The target was TD and POZ domain-containing protein 1, from Araneoidea.

Target sequence: MLQFMYTADHRDLRWNSACQLYEAADKYEILSLKKICSSFLVSDLSVTNACELLDLFDMHQDADEKQVVQNFILKRDAEVFNSEEWKRFIETNTKLAADTMVLKYKK

Starting nanobody, numbered sequentially along the chain: EVQLQESGGGLVQAGGSLRLSCAASGRTSGIKEMGWFRQAPGKEREFVAEIIWLSGTTYYADSVKGRFTISRDNAKNTVYLQMNSLKPEDTAVYYCAADRNFKIDPDYWGQGTQVTVSS

This is the structural model for those sequences.
Amino acid sequence: MLQFMYTADHRDLRWNSACQLYEAADKYEILSLKKICSSFLVSDLSVTNACELLDLFDMHQDADEKQVVQNFILKRDAEVFNSEEWKRFIETNTKLAADTMVLKYKK
Amino acid sequence: EVQLQESGGGLVQAGGSLRLSCAASGRTSGIKEMGWFRQAPGKEREFVAEIIWLSGTTYYADSVKGRFTISRDNAKNTVYLQMNSLKPEDTAVYYCAADRNFKIDPDYWGQGTQVTVSS
């Protein structure tokens, strides 16, 4: 069941739909739908999509989910910080990237 | 809340193989990752392997890369650790762990299973 729904093409459609639905839920203040969408997105978190998700949650002021994404980034810092996605993220979201990296040194 | 039960530990000769299992039960919804840690006598607990539950992406400690394989069975809420080419240095209590938030220190732990590798 999950493997059928977990194909690359099927997953890409669900991811994009979840992002769009998350943004709509935030715009129309449907909190339960917003949480369903964010939980799905976080459950599929990876090195290649972490920057996108961090930006999305920061933009929509979702502090709790933003922290979960930052935990992932810091846990996988060797892979994330050497990725092309992170290099672009530093250029486009410089402050957010710096704020995230500083968390590595806070206790 | 979440219970983790390890099995499959035991005594094995160097060069041998062993397969550990960890079944998760209780409130398992929202678990994002599961993995294995180990603690040898007099040493700190150390990371061995983990798998991101939905994506299946795996990560390994350098000391076990190429010898150990983590896998999952979603239908049984179970992760496995296939340990090949075992060395006396692999002797430890092996702990299953799970987390909902990708924290370095997982929230949920099993009771541990002893693996002893004799020379």
């Amino acid at each position: 069941m999950l493997q059928f729904m977990y194909t690359a093409d099927h997953r890409d459609l669900r991811w994009n739909s979840a992002c769009q639905l998350y943004e709509a839920a935030d715009k129309y203040e449907i909190l339960s739908l917003k949480k369903i969408c964010s939980s799905f997105l976080v459950s599929d978190l990876s090195v290649t999509n972490a920057c996108e998700l961090l930006d999305l949650f920061d933009m929509h002021q979702d502090a709790d989910e933003k922290q979960v994404v930052q935990n992932f980034i810091l846990k996988r810092d060797a892979e994330v910080f050497n990725s092309e996605e992170w290099k672009r993220f530093i250029e486009t979201n410089t402050k957010l990237a710096a704020d995230t990296m500083v968390l590595k040194y806070k206790k | 809340e979440v219970q983790l039960q390890e099995s499959g530990g035991g005594l094995v000769q160097a060069g041998g193989s062993l397969r550990l299992s960890c079944a998760a039960s209780g409130r398992t919804s929202g678990i994002k990752e599961m993995g294995w840690f180990r603690q040898a006598p007099g040493k700190e607990r150390e990371f061995v392997a983990e798998i991101i539950w939905l994506s299946g992406t795996t990560y390994y400690a350098d000391s076990v890369k190429g010898r150990f394989t983590i896998s999952r069975d979603n239908a049984k809420n179970t992760v496995y650790l296939q340990m090949n080419s075992l060395k006396p240095e692999d002797t430890a209590v092996y702990y299953c762990a799970a987390d909902r938030n990708f924290k370095i220190d997982p929230d949920y732990w099993g009771q541990g299973t002893q693996v002893t590798v004799s020379s």

All structures and effects on binding described here were computed, not measured.

## Mutant 1: S55T

Binder S55, in CDR2, had no assignable contacts because the starting design could not be placed reliably on the target. Threonine, which adds a methyl group, made it a poorer predicted binder. The mutant's placement was also uncertain, leaving the decline unexplained.

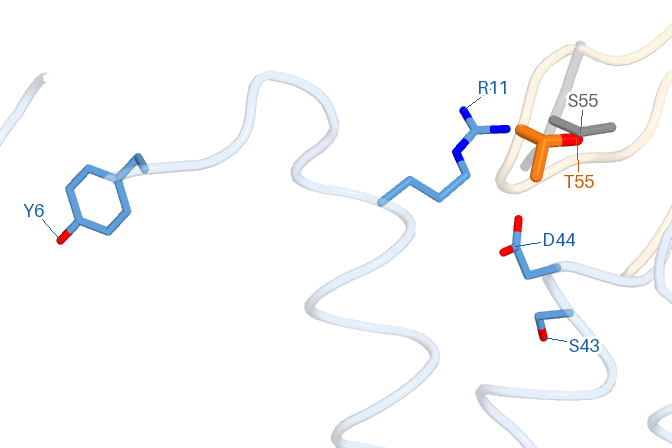
S55T with target Y6, R11, S43 and D44, showing the old side chain in gray, the new one in orange and target residues in blue. The close-ups each come from a single predicted structure, whose polar contacts are dashed; the text follows the consensus of the predictions, so the two can differ.

## Mutant 2: S55D

The same serine became a negatively charged aspartate. This mutant was expected to be a weaker binder than the start. Again, no dependable pose emerged to suggest why.

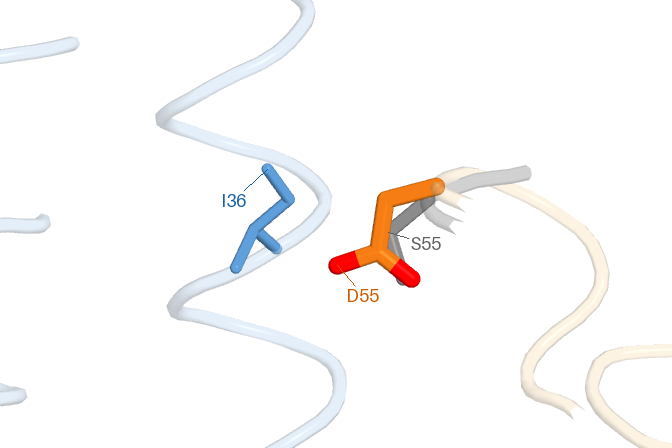
S55D with target I36, the old binder overlaid on the new pose.

## Mutant 3: I52V

Binder I52 in CDR2, also without defined contacts, was shortened to valine. Predicted binding was essentially unchanged. The pose stayed unresolved, and the starting nanobody remained the best design so far.

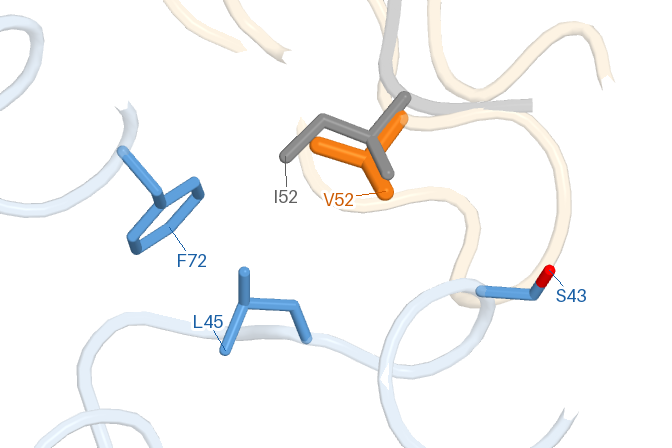
I52V with target S43, L45 and F72.

## Mutant 4: Y59W and F102Y

Two binder aromatics with no established partners changed together, Y59 in CDR2 and F102 in CDR3. The result was a far better predicted binder, and both mutations were carried forward.

A defined interface appeared. W59 lay against target R76 and hydrogen-bonded to target E79. Y102 nestled among target V42, L45, V68, N71 and F72, hydrogen-bonding to the V42 backbone. Each ring plausibly combined surface contact with a well-placed polar group, but neither mutation could be credited alone.

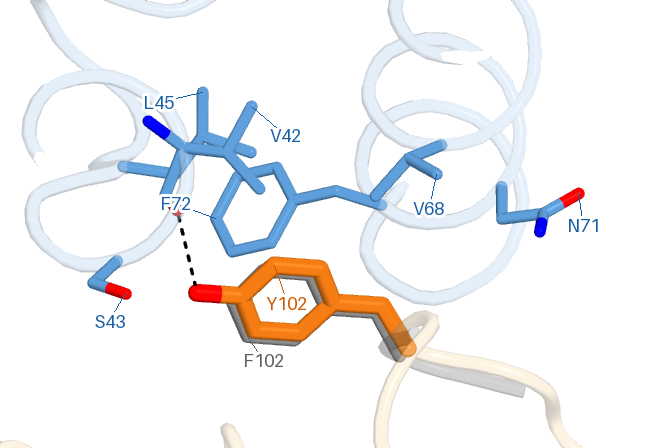
F102Y with target V42, S43, L45, V68, N71 and F72.

## Mutant 5: I52L

Binder I52, which now grazed target S43, L45 and F72, became leucine. Expected to be a much stronger binder, this mutant became the best design so far. L52 only brushed target L45 and F72. Moving the side-chain branch may have eased the local fit, although such light contacts did not explain so large a gain.

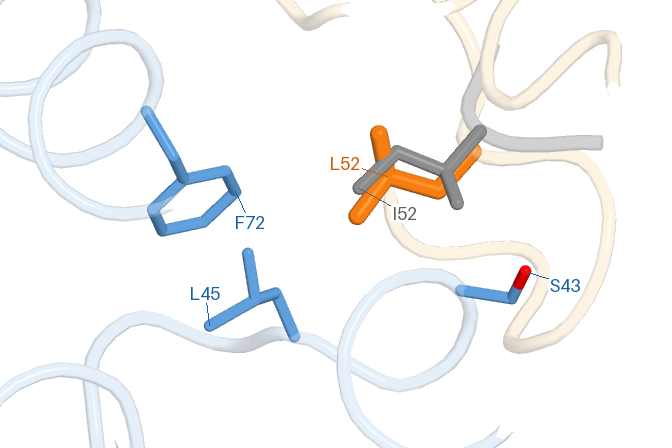
I52L with target S43, L45 and F72.

## Mutant 6: Y102L

Leucine replaced binder Y102, which bonded to the target's V42 backbone and occupied the largely nonpolar patch around L45, V68 and F72. The mutant was a far poorer predicted binder than the best design so far. It had no reliable pose, suggesting that hydrophobicity alone was insufficient here.

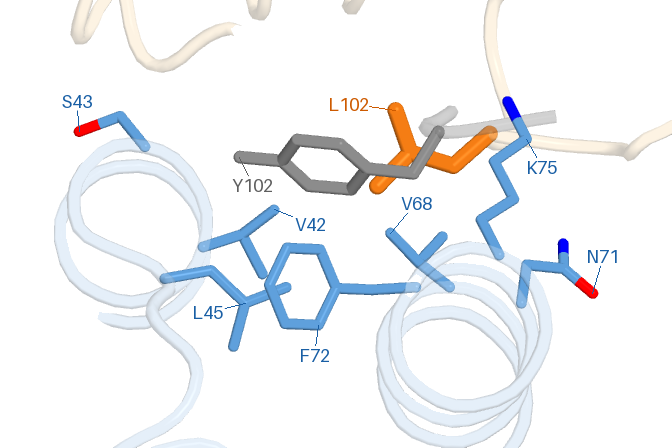
Y102L with target V42, L45, V68, F72 and K75.

## Mutant 7: Y102R

The same tyrosine, seated against target V42 and its neighbors, was exchanged for arginine. A much weaker binder was expected, and the complex became uncertain. Arginine can donate hydrogen bonds, but its charge and flexibility probably suited this patch poorly.

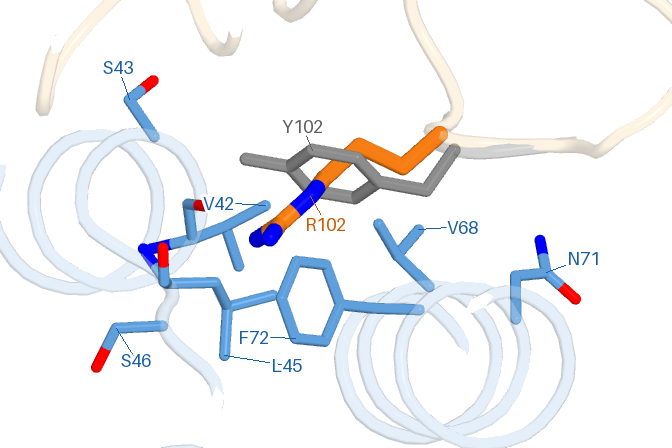
Y102R overlaid on the earlier pose, with target V42, L45, V68 and F72.

## Mutant 8: Y102F and I104T

Binder Y102 lost the hydroxyl that reached the target's V42 backbone, while CDR3 residue I104, resting against target K75, became threonine. Together they gave a far poorer predicted binder with no trustworthy placement. The missing hydroxyl was a plausible cause, but I104T could also have contributed.

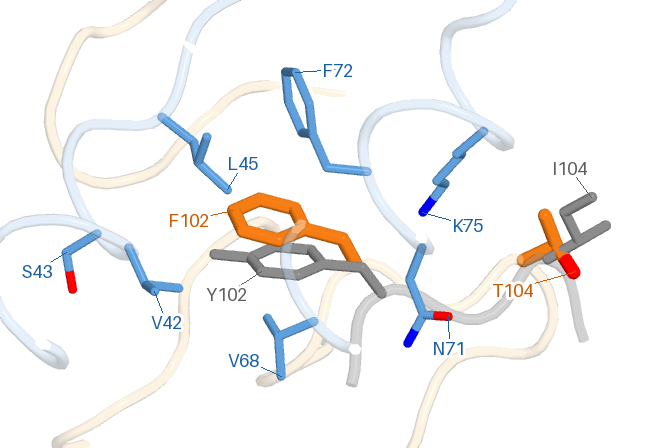
Y102F and I104T with target V42, L45, V68, F72 and K75.

## Mutant 9: Y102N

Asparagine took the place of binder Y102, whose side chain spanned target V42, L45, V68, N71 and F72. This was expected to be a far weaker binder. No clear pose remained, perhaps because a short amide could neither cover the patch nor reach the target backbone.

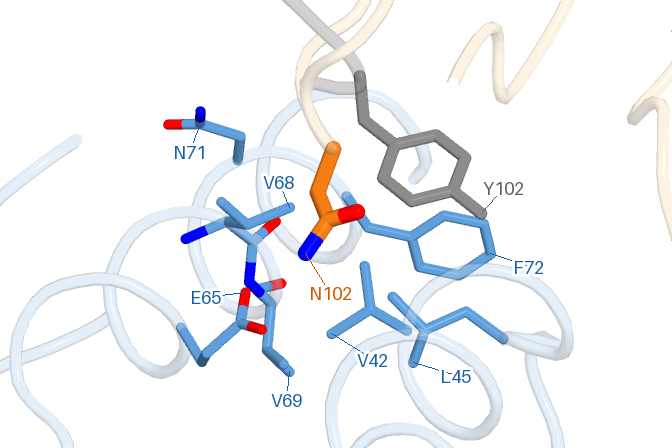
Y102N overlaid on the earlier pose, with target V42, L45, V68 and F72.

## Mutant 10: N101I

Binder N101 in CDR3, hydrogen-bonded through its backbone to target N71, became isoleucine. The mutation produced a much poorer predicted binder that could not be positioned reliably. A backbone bond need not depend on the side chain, so the branched residue may instead have disturbed the loop's shape.

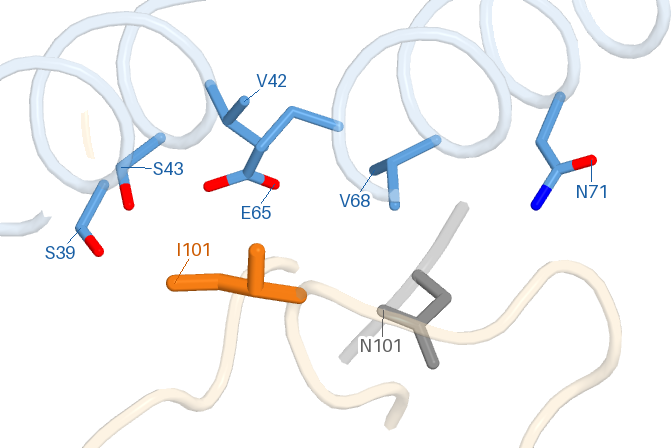
N101I overlaid on the earlier pose, with target V42, V68 and N71.

## Mutant 11: S55D and Y102D

Aspartate replaced both binder S55, which skimmed target D44, and Y102, the partner of target V42. The pair was expected to make a much weaker binder. The pose was unresolved. Repulsion from D44 and a charge in the nonpolar patch were both possible causes, and could not be separated.

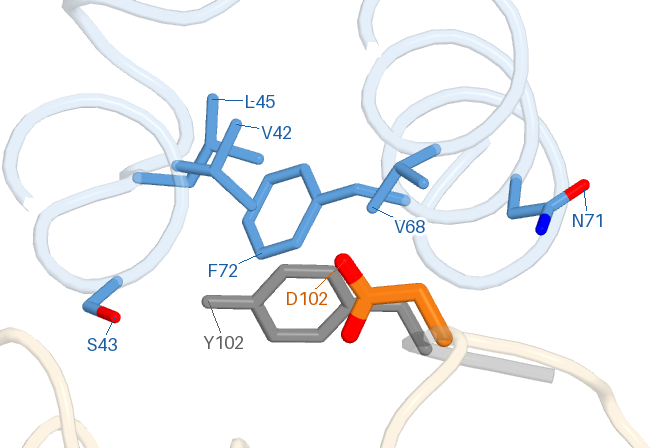
Y102D overlaid on the earlier pose, with target V42, L45, V68 and F72.

## Mutant 12: L52I and W59Y

Two binder residues reverted: L52, lightly touching target L45 and F72, and W59, contacting target R76 and E79. This was a far poorer predicted binder.

I52 made only glancing contacts, and Y59 still met R76 but lost E79, hydrogen bond included. That loss may have mattered, but mutant 5 had already shown a large effect at position 52 alone, so the share due to W59Y was unknown.

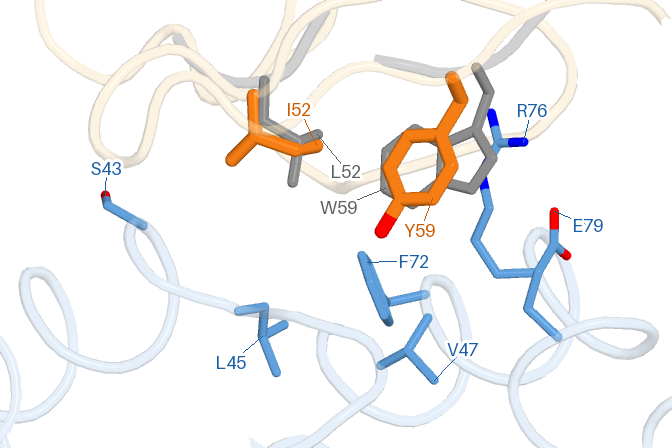
W59Y and L52I with target L45, F72, R76 and E79.

## Mutant 13: E33A and N101D

Binder E33 in CDR1, salt-bridged to target K75, became alanine, and N101, backbone-bonded to target N71, became aspartate. The expectation was a far weaker binder. No credible pose survived. Removing the salt bridge, adding charge to CDR3, or both could have been responsible.

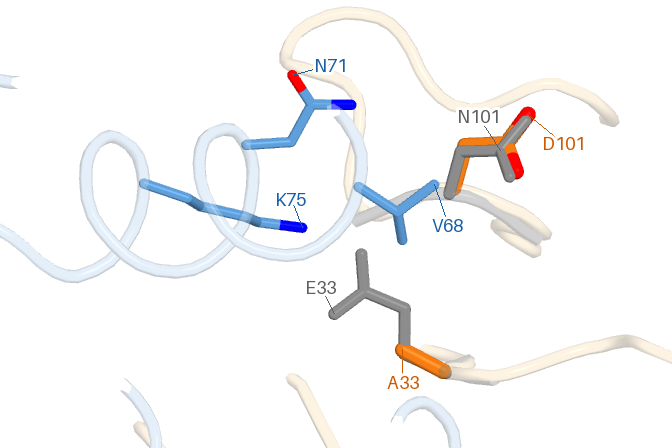
N101D and E33A overlaid on the earlier pose, with target V68, N71 and K75.

## Mutant 14: K103T and I104V

Both altered CDR3 residues had met target K75, K103 through a backbone hydrogen bond and I104 by leaning against it. The mutant was a poorer predicted binder. T103 preserved the bond, whereas V104 had no persistent target contact. Shortening I104 was a plausible cause, though an effect of K103T was not excluded.

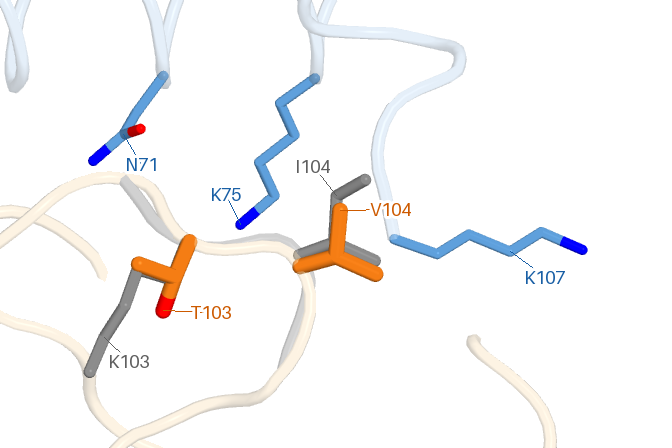
K103T and I104V with target N71, K75 and K107.

## Mutant 15: K32R

Binder K32 in CDR1, lying along target V42 and S43, became arginine. This made a better predicted binder and the new best design so far.

R32 kept those contacts and added hydrogen bonds to target S39, including its backbone, and S43. The broad guanidinium group probably suited these oxygen atoms better than lysine's amine did. Elsewhere, binder E50 lost its close packing with target R76.

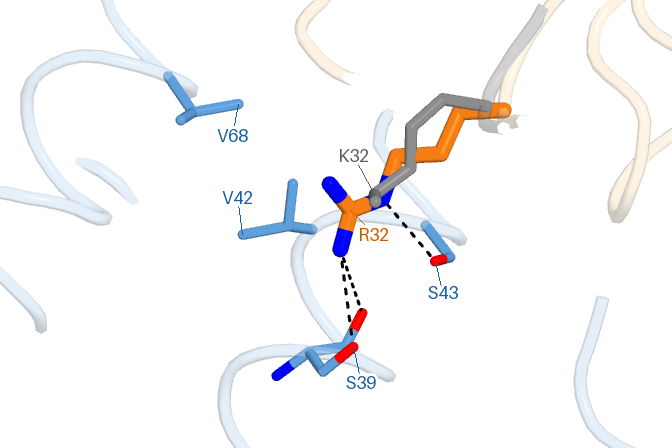
K32R with target S39, V42, S43 and V68.

## Mutant 16: Y102M

With R32 in place, methionine replaced binder Y102, still bonded to the target's V42 backbone. The mutant was expected to be a much weaker binder.

M102 touched target L45, V68 and F72 and bonded through its backbone to target K75, but lost V42 and N71. Binder R32 traded its serine hydrogen bonds for a salt bridge to target E65, and binder E50 regained packing with target R76. These gains apparently could not make up for the lost contacts.

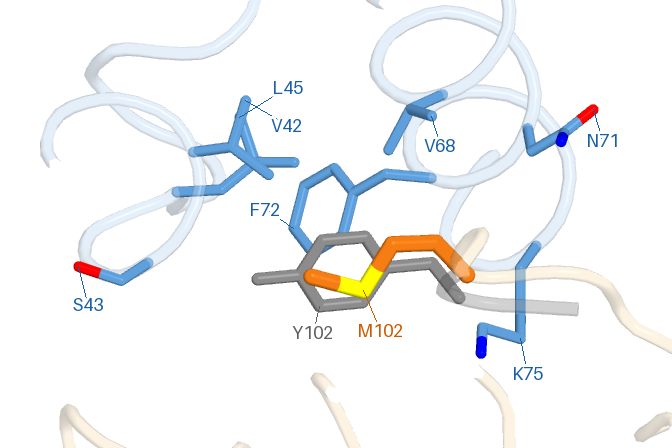
Y102M with target V42, L45, V68, N71, F72 and K75.

## Mutant 17: N101P

Binder N101, now touching target V68 as well as bonding to target N71, became proline. A far poorer predicted binder resulted, without a dependable pose. Proline lacks a backbone NH and restricts the chain, so it may have distorted the loop beside Y102.

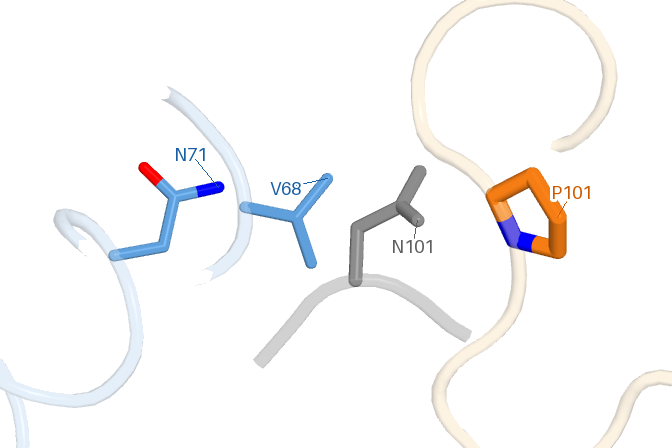
N101P overlaid on the earlier pose, with target V68 and N71.

## What the predictions favored

Mutant 15, carrying K32R, I52L, Y59W and F102Y, was best overall and a far better predicted binder than the start.

Final sequence: EVQLQESGGGLVQAGGSLRLSCAASGRTSGIREMGWFRQAPGKEREFVAEILWLSGTTWYADSVKGRFTISRDNAKNTVYLQMNSLKPEDTAVYYCAADRNYKIDPDYWGQGTQVTVSS

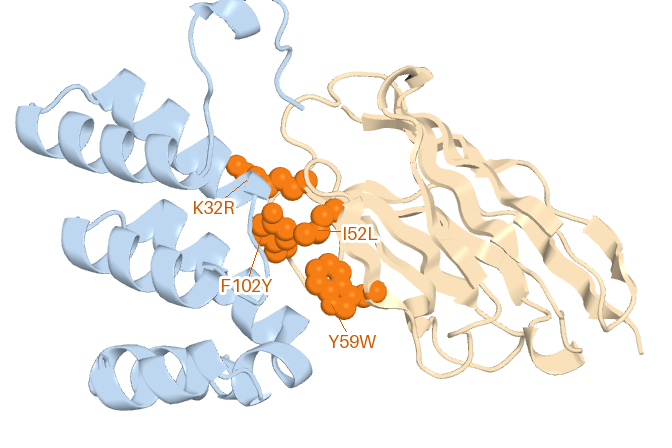
The final complex, with the target in pale blue, the binder in pale orange and side chains that differ from the start as orange spheres.

The predictions favored tyrosine at binder position 102, its ring covering a nonpolar patch on the mostly helical site and its hydroxyl reaching the target's V42 backbone. They preferred arginine to lysine at 32, donating hydrogen bonds to target S39 and S43, and leucine to isoleucine at 52, for reasons the contacts left unclear. Tryptophan at 59 offered a broad ring and a hydrogen-bond donor to target F72, R76 and E79, though its contribution was never isolated.

In the modelled interface, acidic binder residues met the target's basic ones, E33 pairing with K75 and E50 with K75 and R76. Hydrophobic binder L54 lay against target F40, S43 and D44, and I104 against target K75. The binder backbone at 101 and 103 bonded to target N71 and K75, respectively.

The predictions argued against aliphatic, charged or short polar residues at 102, and against isoleucine or proline at 101. Threonine or aspartate at 55 also fared worse, albeit in uncertain poses. Removing the charge at 33 or shrinking 104 looked unfavorable, but only in paired mutations.